The target is a PpiC domain-containing protein from Flavobacteriaceae.

Target sequence: MNKFYFTLLFVLFCIPLNAQRNLFNQRYDEISKDFNIDGNELKVYQNQGKLIIFNEEKHKTKLAKKLLKSRRGKTRTIKRAYYNLEYEVIGKEKIPHYRVRYIFIDKNKFETNEAFNAYLKKIRSLLDDVTFKSIAMQYSMDYQQNVGGDSGWFKQGKTHSEFFKKATASNKLADEIFEFEVPEINAYYFVKKTHSKQDIKEVLVVETKVKK

Starting minibinder sequence: DDDDDDEEMRELEEKAEAFFAAMIAELKKQGKPPKAIAAIKARIAIQFDFPSSKQNIRNAMQYYARLR

The predicted pose of the binder on its target:
Amino acid sequence: MNKFYFTLLFVLFCIPLNAQRNLFNQRYDEISKDFNIDGNELKVYQNQGKLIIFNEEKHKTKLAKKLLKSRRGKTRTIKRAYYNLEYEVIGKEKIPHYRVRYIFIDKNKFETNEAFNAYLKKIRSLLDDVTFKSIAMQYSMDYQQNVGGDSGWFKQGKTHSEFFKKATASNKLADEIFEFEVPEINAYYFVKKTHSKQDIKEVLVVETKVKK
Amino acid sequence: DDDDDDEEMRELEEKAEAFFAAMIAELKKQGKPPKAIAAIKARIAIQFDFPSSKQNIRNAMQYYARLR
């Protein structure tokens, strides 16, 4: 391998970690945008402790409710045997969230287009006589089938971008069922608009361990 | 206690993230197509936006473990 290309590859691997995507957390730049926090300031907090986002629809514990009601700069302390856990609210915003039911179909599961089209035709034939929830439980190809395709509340940046754009299209009526493909991930979706958009409160906190 | 449930939930979320990151890394090592990996990531992300439940997180890890 040419030494020049090896050096260039090494430099590319040194791109800042704040661009990395966490499966549970948003990307660093997305957090900065959502909470209107300067990127350098956010990095300081990240170096101090663990960044956690509480969402008023997802996190229903006593601690989460207290933090969601707190102003920026407020701290809460949880005592432990050998240390205290301190939570400081560093951001608070209402962020648009969406919720649908969906049927995910992985086109890679089909050997032929004819088999794939037959699967779609089967689903379409059921839409008038069977609830969308029941169809999703039987025909969807991801874990959300176990809850009838209920997506839960999601925001921009938490799903594939083309899925987000198409699933949350503003021209869909309440309870409308629509279909689309996401070719980049070889996916086909049936979606039912089960919920209106809702601005949901989120708080960004930093958790630190403090010796007693 | 309610505060203990929050700590258990955060610990479980950390374990799940590590599990799914390792699964994604293994799929890349096996040479799986980027489209297949992106589809799995999209499915996992939706799962963790559902109203919080420790059992849902455990069930998701178990479900995807069977796909490996």
């Amino acid at each position: 391998m040419n030494k020049f290309y090896f050096t260039l590859l090494f430099v590319l691997f040194c791109i800042p970690l704040n661009a990395q995507r966490n499966l549970f957390n948003q990307r660093y730049d997305e957090i900065s945008k959502d909470f209107n926090i300067d990127g350098n300031e956010l990095k300081v907090y990240q170096n101090q402790g663990k960044l956690i986002i509480f969402n008023e629809e997802k996190h229903k514990t006593k601690l989460a409710k207290k933090l969601l009601k707190s102003r920026r700069g407020k701290t809460r302390t949880i005592k432990r045997a050998y240390y205290n856990l301190e939570y400081e609210v560093i951001g608070k915003e209402k962020i648009p969230h969406y919720r649908v039911r969906y049927i995910f179909i992985d086109k890679n599961k089909f050997e032929t287009n004819e088999a794939f089209n037959a699967y779609l035709k089967k689903i379409r034939s059921l839409l008038d006589d069977v609830t969308f929830k029941s169809i999703a439980m039987q025909y969807s190809m991801d874990y959300q089938q176990n809850v009838g395709g209920d997506s839960g509340w999601f925001k921009q940046g938490k799903t594939h971008s083309e899925f987000f754009k198409k699933a949350t299209a503003s021209n869909k009526l309440a309870d409308e069922i629509f279909e689309f493909e996401v070719p980049e991930i070889n996916a086909y979706y049936f979606v039912k608009k089960t919920h209106s958009k809702q601005d949901i409160k989120e708080v960004l906190v930093v958790e630190t361990k403090v010796k007693k | 206690d309610d505060d203990d449930d929050d700590e258990e939930m955060r610990e479980l979320e950390e374990k799940a993230e590590a599990f799914f990151a390792a699964m994604i890394a293994e799929l890349k090592k096996q040479g799986k197509p980027p489209k297949a990996i992106a589809a799995i990531k999209a499915r996992i992300a939706i799962q963790f936006d559902f109203p919080s439940s420790k059992q849902n997180i455990r069930n998701a890890m178990q479900y995807y473990a069977r796909l490996r």

Every structure and outcome here comes from computation, not experiment.

In the first trial, introducing D49A/Y63F into the binder leaves its predicted affinity about the same. The starting design has no reliable placement on the target, so we have no earlier contacts to compare. In the variant, binder Ala49 rests against target Lys158 and Thr159, while binder Phe63 finds no lasting partner. The starting design remains the current lead.

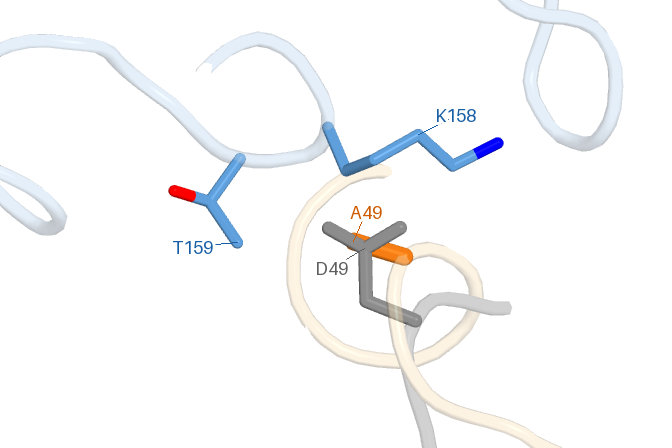
D49A near target Lys158 and Thr159, the old binder overlaid on the new pose, with the old side chain gray, the new one orange and target residues blue. Dashes in these pictures mark polar contacts in a single prediction; the discussion ignores those that don't recur across predictions.

Predicted affinity following D6N/Q47R/Y63L turns out lower. These edits alter each of the binder's three helices, but neither design settles convincingly on the target, so contacts cannot explain the loss.

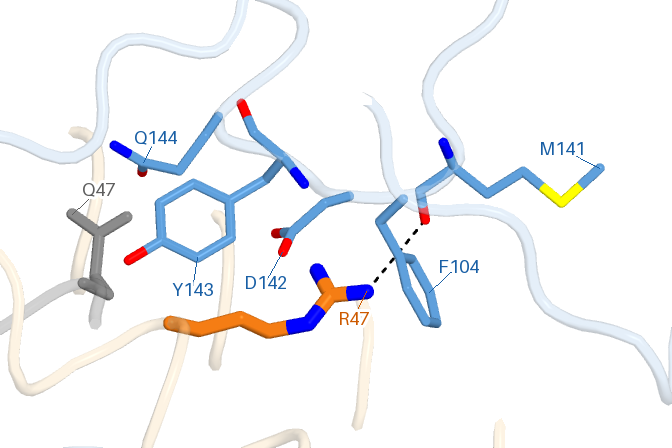
Q47R, with target Phe104, Asp142, Tyr143 and Gln144.

Modelled binding after A42N/D49E is far better than that of the current lead. Helix 2 now has a defined seat. Its Asn42 lies against target His160 and Ile185, hydrogen bonding to the His160 backbone and to Tyr189. Binder Glu49 meets target Phe154 and Lys158. An amide offers hydrogen bonds that a methyl cannot, and glutamate reaches farther than aspartate, so either edit could be responsible. We carry both forward.

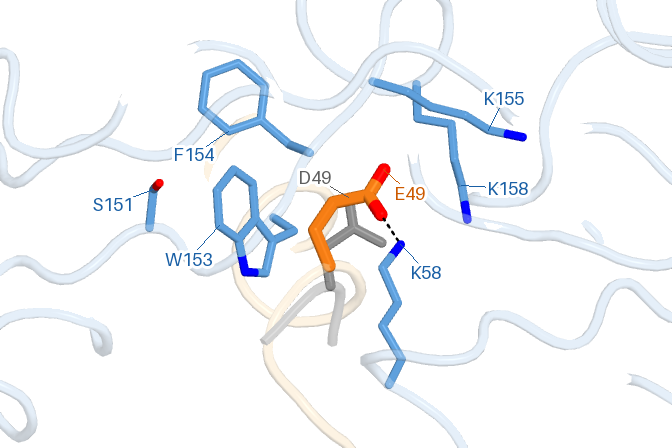
D49E, with target Lys58, Trp153, Phe154 and Lys158.

Given K15E/A39M/A60L, the variant is expected to surpass the current lead in binding. Where binder Ala39 touches only target Ile185, the longer, flexible methionine also reaches Phe104, Asp106 and Asn186, plausibly burying more surface. Binder position 60 stays against target Tyr143, and position 15 stays out of steady contact. The pose also moves, so credit is hard to assign. All three edits join the current lead.

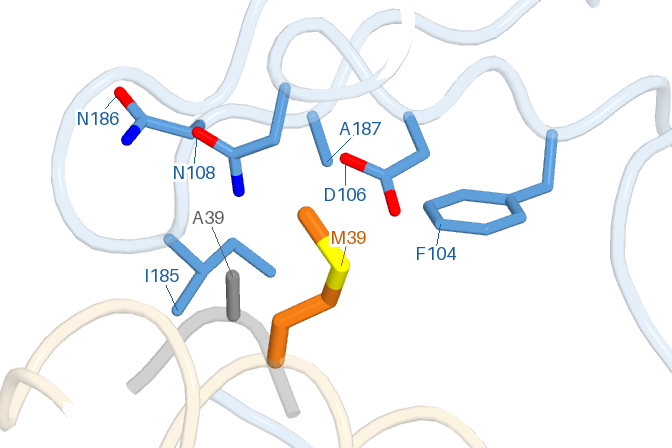
A39M, with target Phe104, Asp106, Ile185 and Asn186.

The Q47N/Y63R substitutions reduce predicted affinity. Binder Gln47 lies along target Tyr143 and Gln144, whereas the shorter asparagine hydrogen bonds to Asp142 and Gln144. Binder Arg63 still meets target Tyr143, though without an aromatic ring. The new hydrogen bonds may not repay the lost packing.

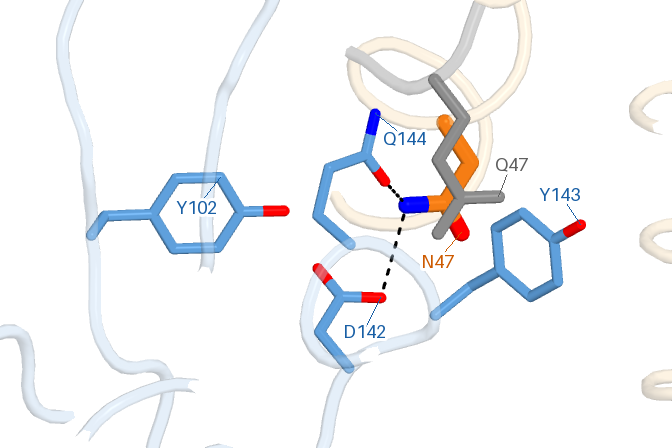
Q47N, with target Asp142, Tyr143 and Gln144.

Introducing M23Y/S52Q/N59D raises the binder's computed affinity. In the binder's loop, Gln52 keeps serine's main-chain hydrogen bond with target Lys58 and extends to His59. Binder Tyr23 has no regular partner, and Asp59 loosens the contact with target Tyr143. Elsewhere, binder Glu7 gains a salt bridge to target Arg80. The added contacts may explain the gain, though no edit is tested alone. This becomes the current lead.

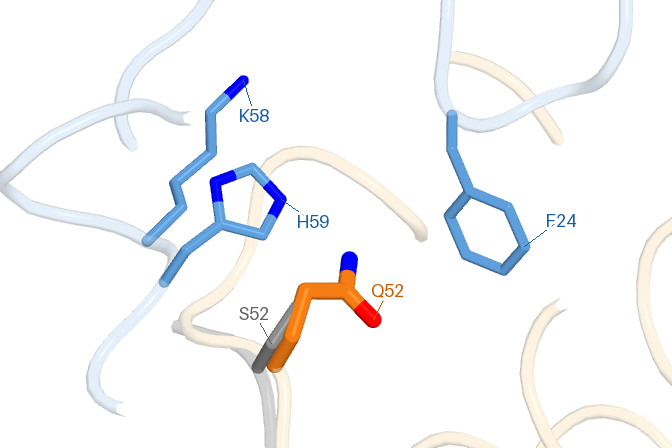
S52Q, with target Phe24, Lys58 and His59.

Predicted affinity following E49S/P51A/N56G turns out far lower. In the current lead, Glu49 forms salt bridges with target Lys58 and Lys158 and a backbone hydrogen bond with Trp153. Serine trades these for a hydrogen bond to target Thr159. The binder shifts, bringing its Ala51 and, marginally, Gly56 to target Tyr143. Lost charge pairing is a likely cost, and glycine may also loosen helix 3.

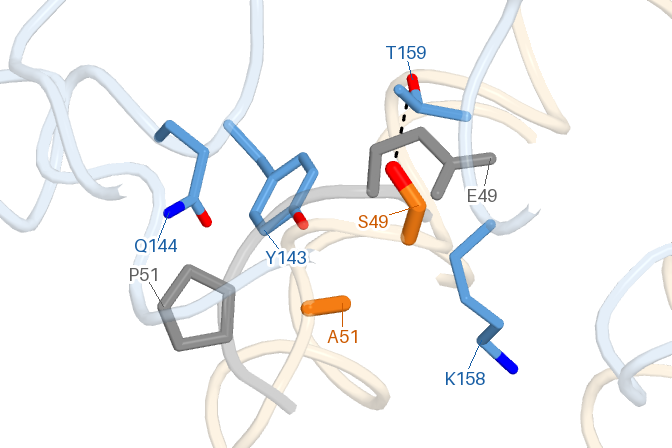
E49S/P51A, the old binder overlaid on the new pose, with target Tyr143, Lys158 and Thr159.

Modelled binding after M9L/E49S is worse than that of the current lead. Binder Leu9 loses methionine's contact with target Thr61, and binder Ser49 retains only target Phe154. The lysine salt bridges vanish again, this time without a change of pose, which strengthens the case for glutamate without isolating it.

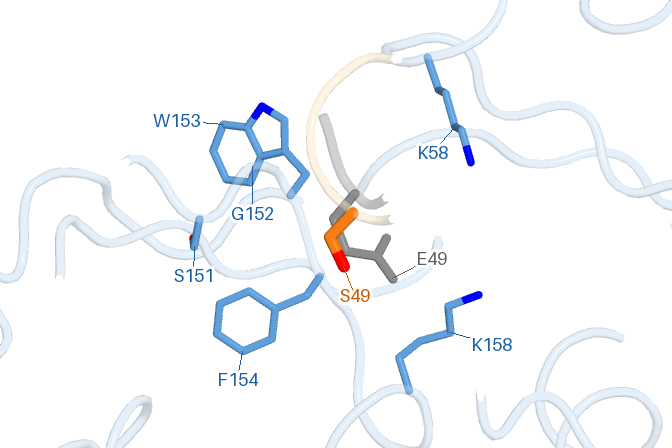
E49S, with target Lys58, Trp153, Phe154 and Lys158.

Given A25E/A38K, the variant is expected to fall far short of the current lead in binding. Binder position 25 has no stable contact either way. Binder Ala38 only grazes target Ile185, while lysine forms a salt bridge with Glu184, and binder Met39 loses target Ala187. These small changes do not readily explain so large a drop, but notice that a new salt bridge guarantees nothing.

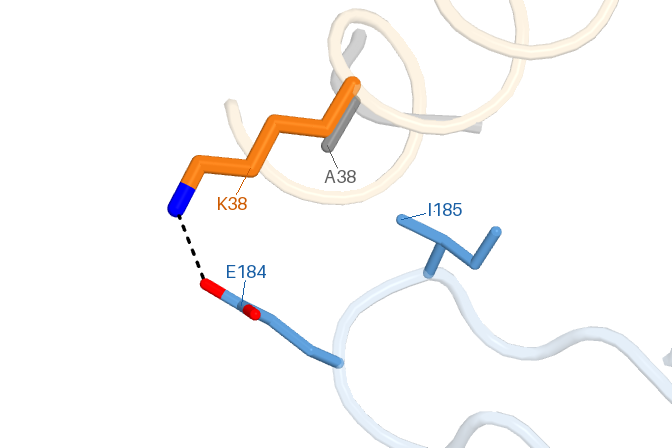
A38K, with target Glu184 and Ile185.

The E14Q/A38V/P51R substitutions sharply reduce predicted affinity. Binder Gln14 removes a negative charge near target Glu207, which looks helpful on paper. However, binder Val38 loses alanine's faint touch on target Ile185, and position 51 leaves target Glu57 and Lys58 for a backbone hydrogen bond to Tyr143 as the pose changes. Perhaps the loop needs proline's rigidity, or the branched valine suits the helix poorly.

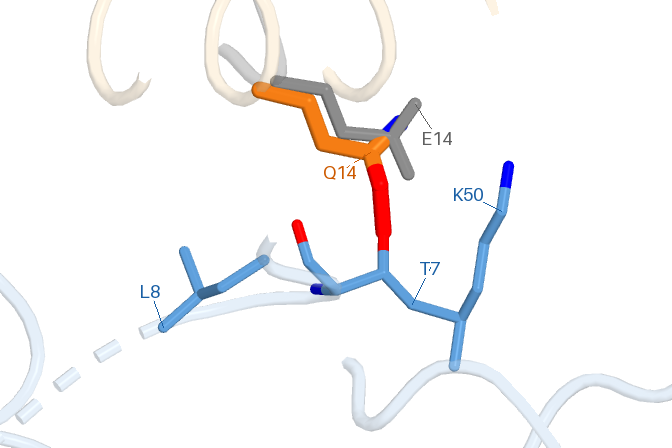
E14Q, the old binder overlaid on the new pose, with target Thr7, Leu8 and Lys50.

Introducing R10K/R43W/F48E greatly lowers computed affinity, and the binder can no longer be placed reliably. In the current lead, Arg10 pairs with target Glu207, Arg43 lies against target Phe104 and Asp142, and Phe48 meets target Phe24. Putting a carboxylate beside that last ring is plausibly costly, although either arginine replacement could also contribute.

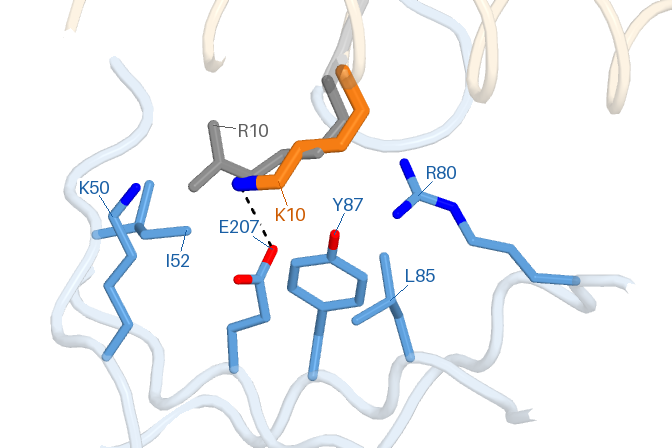
R10K, with target Lys50, Arg80 and Glu207.

Predicted affinity following E13Y/R43L/I46A turns out much lower, again with no dependable pose. Binder Ile46 normally nestles among target Tyr102, Ser151, Thr159 and Phe163, a space alanine probably cannot fill. Binder Glu13 has only a glancing contact with target Phe24 to lose. Binder Arg43 is replaced here as in the previous trial, so it may matter too.

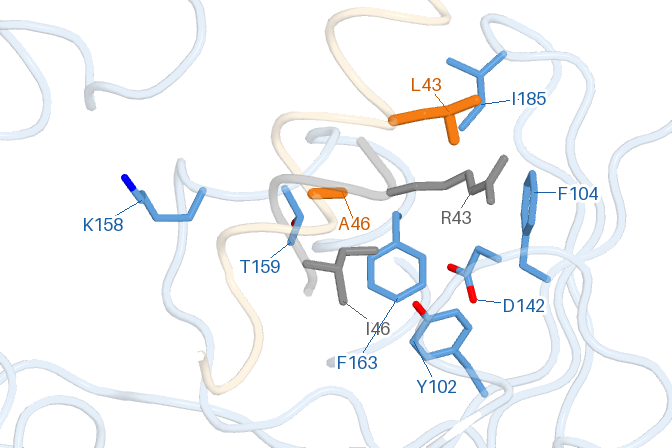
I46A/R43L, with target Tyr102, Phe104, Asp142 and Phe163.

Modelled binding after D6L/E13R/A45W is far worse than that of the current lead. Binder Asp6 hydrogen bonds to the backbone of target Leu63; leucine touches Phe54, Thr61 and Leu63 but gives up that bond. Binder Arg13 has no lasting contact. Binder Trp45 keeps alanine's contact with target Thr159 and adds Arg21 and Leu23. Its bulk may disturb the seating of helix 1, whose contacts rearrange.

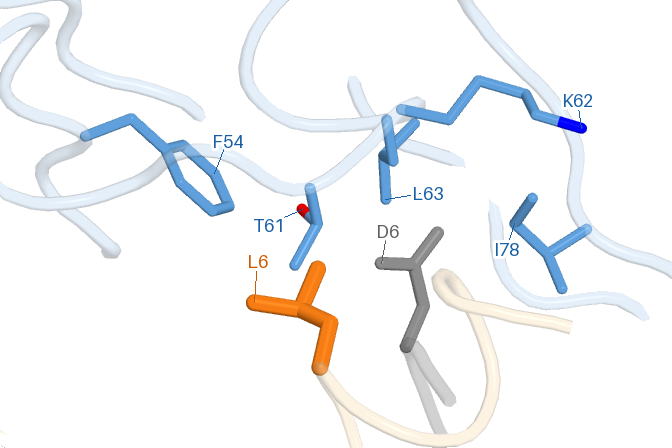
D6L, with target Phe54, Thr61, Lys62 and Leu63.

Given N42K/E49L/Q52A, the variant is expected to bind far more weakly than the current lead. Binder Lys42 exchanges the hydrogen bonds to target His160 and Tyr189 for a salt bridge with Glu184. Binder Leu49 still touches target Phe154 but cannot pair with the lysines, and binder Ala52 lets go of target Lys58 and His59. The pose moves, plausibly because several polar anchors disappear together.

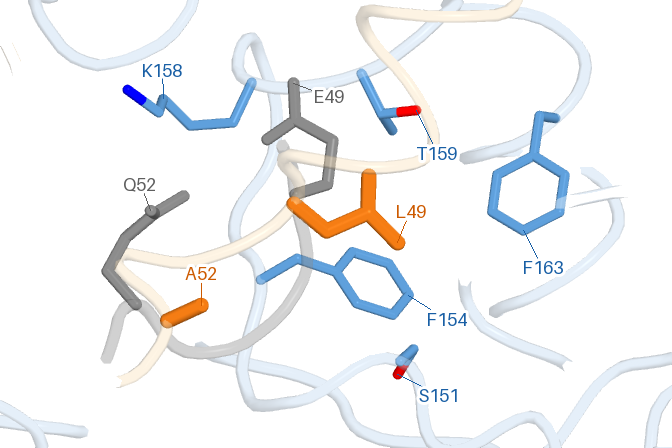
E49L/Q52A, the old binder overlaid on the new pose, with target Ser151, Phe154, Lys158 and Thr159.

The E17T/I44R/L60Y substitutions strongly reduce predicted affinity. Binder Glu17 hydrogen bonds to target Asn22, touches Phe24 and pairs with Lys50, whereas threonine merely brushes Leu23. Binder Arg44 loses isoleucine's nonpolar contact with target Leu23, while Tyr60 stays on target Tyr143 in a shifted pose. The losses at 17 and 44 seem the likelier causes.

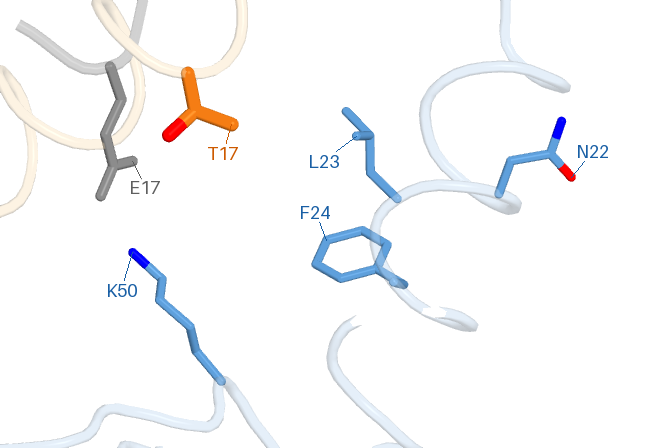
E17T, with target Asn22, Leu23, Phe24 and Lys50.

Introducing A45K/E49S lowers computed affinity by a wide margin. Binder Ala45 sits against target Thr159, but lysine ends up near target Arg21, where the positive charges should repel. Binder Ser49 again forfeits the salt bridges and bonds to target Thr159 as the pose moves. Both edits probably hurt.

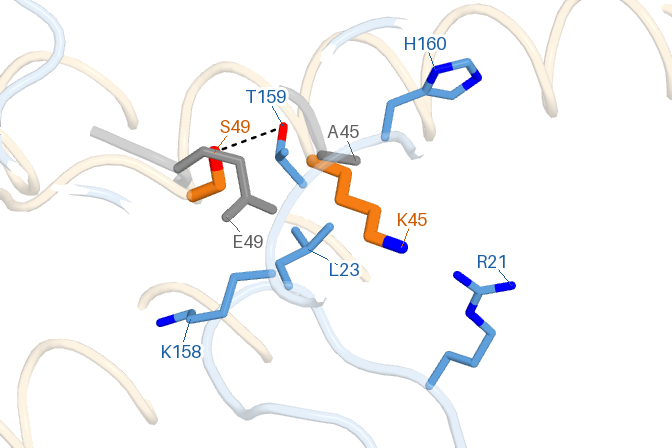
E49S/A45K, the old binder overlaid on the new pose, with target Arg21, Lys158 and Thr159.

The best design overall is therefore the one from the sixth trial. It carries K15E/M23Y/A39M/A42N/D49E/S52Q/N59D/A60L and is predicted to bind far better than the start, with a confidently modelled interface.

Final sequence: DDDDDDEEMRELEEEAEAFFAAYIAELKKQGKPPKAIAMIKNRIAIQFEFPQSKQNIRDLMQYYARLR

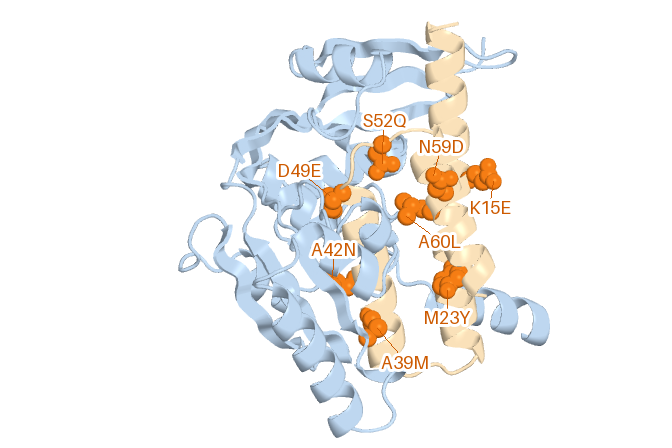
The whole final complex, target pale blue and binder pale orange, with side chains that differ from the start as orange spheres.

So what does this target want? Bearing in mind that every edit comes in company, the predictions favor an interface built on the binder's helix 2. Position 42 suits an amide that bonds to target His160 and Tyr189, and position 49 a long acidic side chain that reaches target Lys58 and Lys158. Around these, they favor sizeable nonpolar side chains at 39 and 46, and keeping binder Arg43 and Gln47.

Farther out, the favored binder covers target Leu23 and Phe24 with its hydrophobic Ile44 and Phe48, target Tyr143 with its Leu60 and Tyr63, and target His59 with its Gln52. On helix 1, its acidic Asp6 and Glu17 supply polar contacts. The predictions argue against enlarging binder Ala38 or Ala45, putting charges on the hydrophobic contacts, or giving up established interactions for a new salt bridge.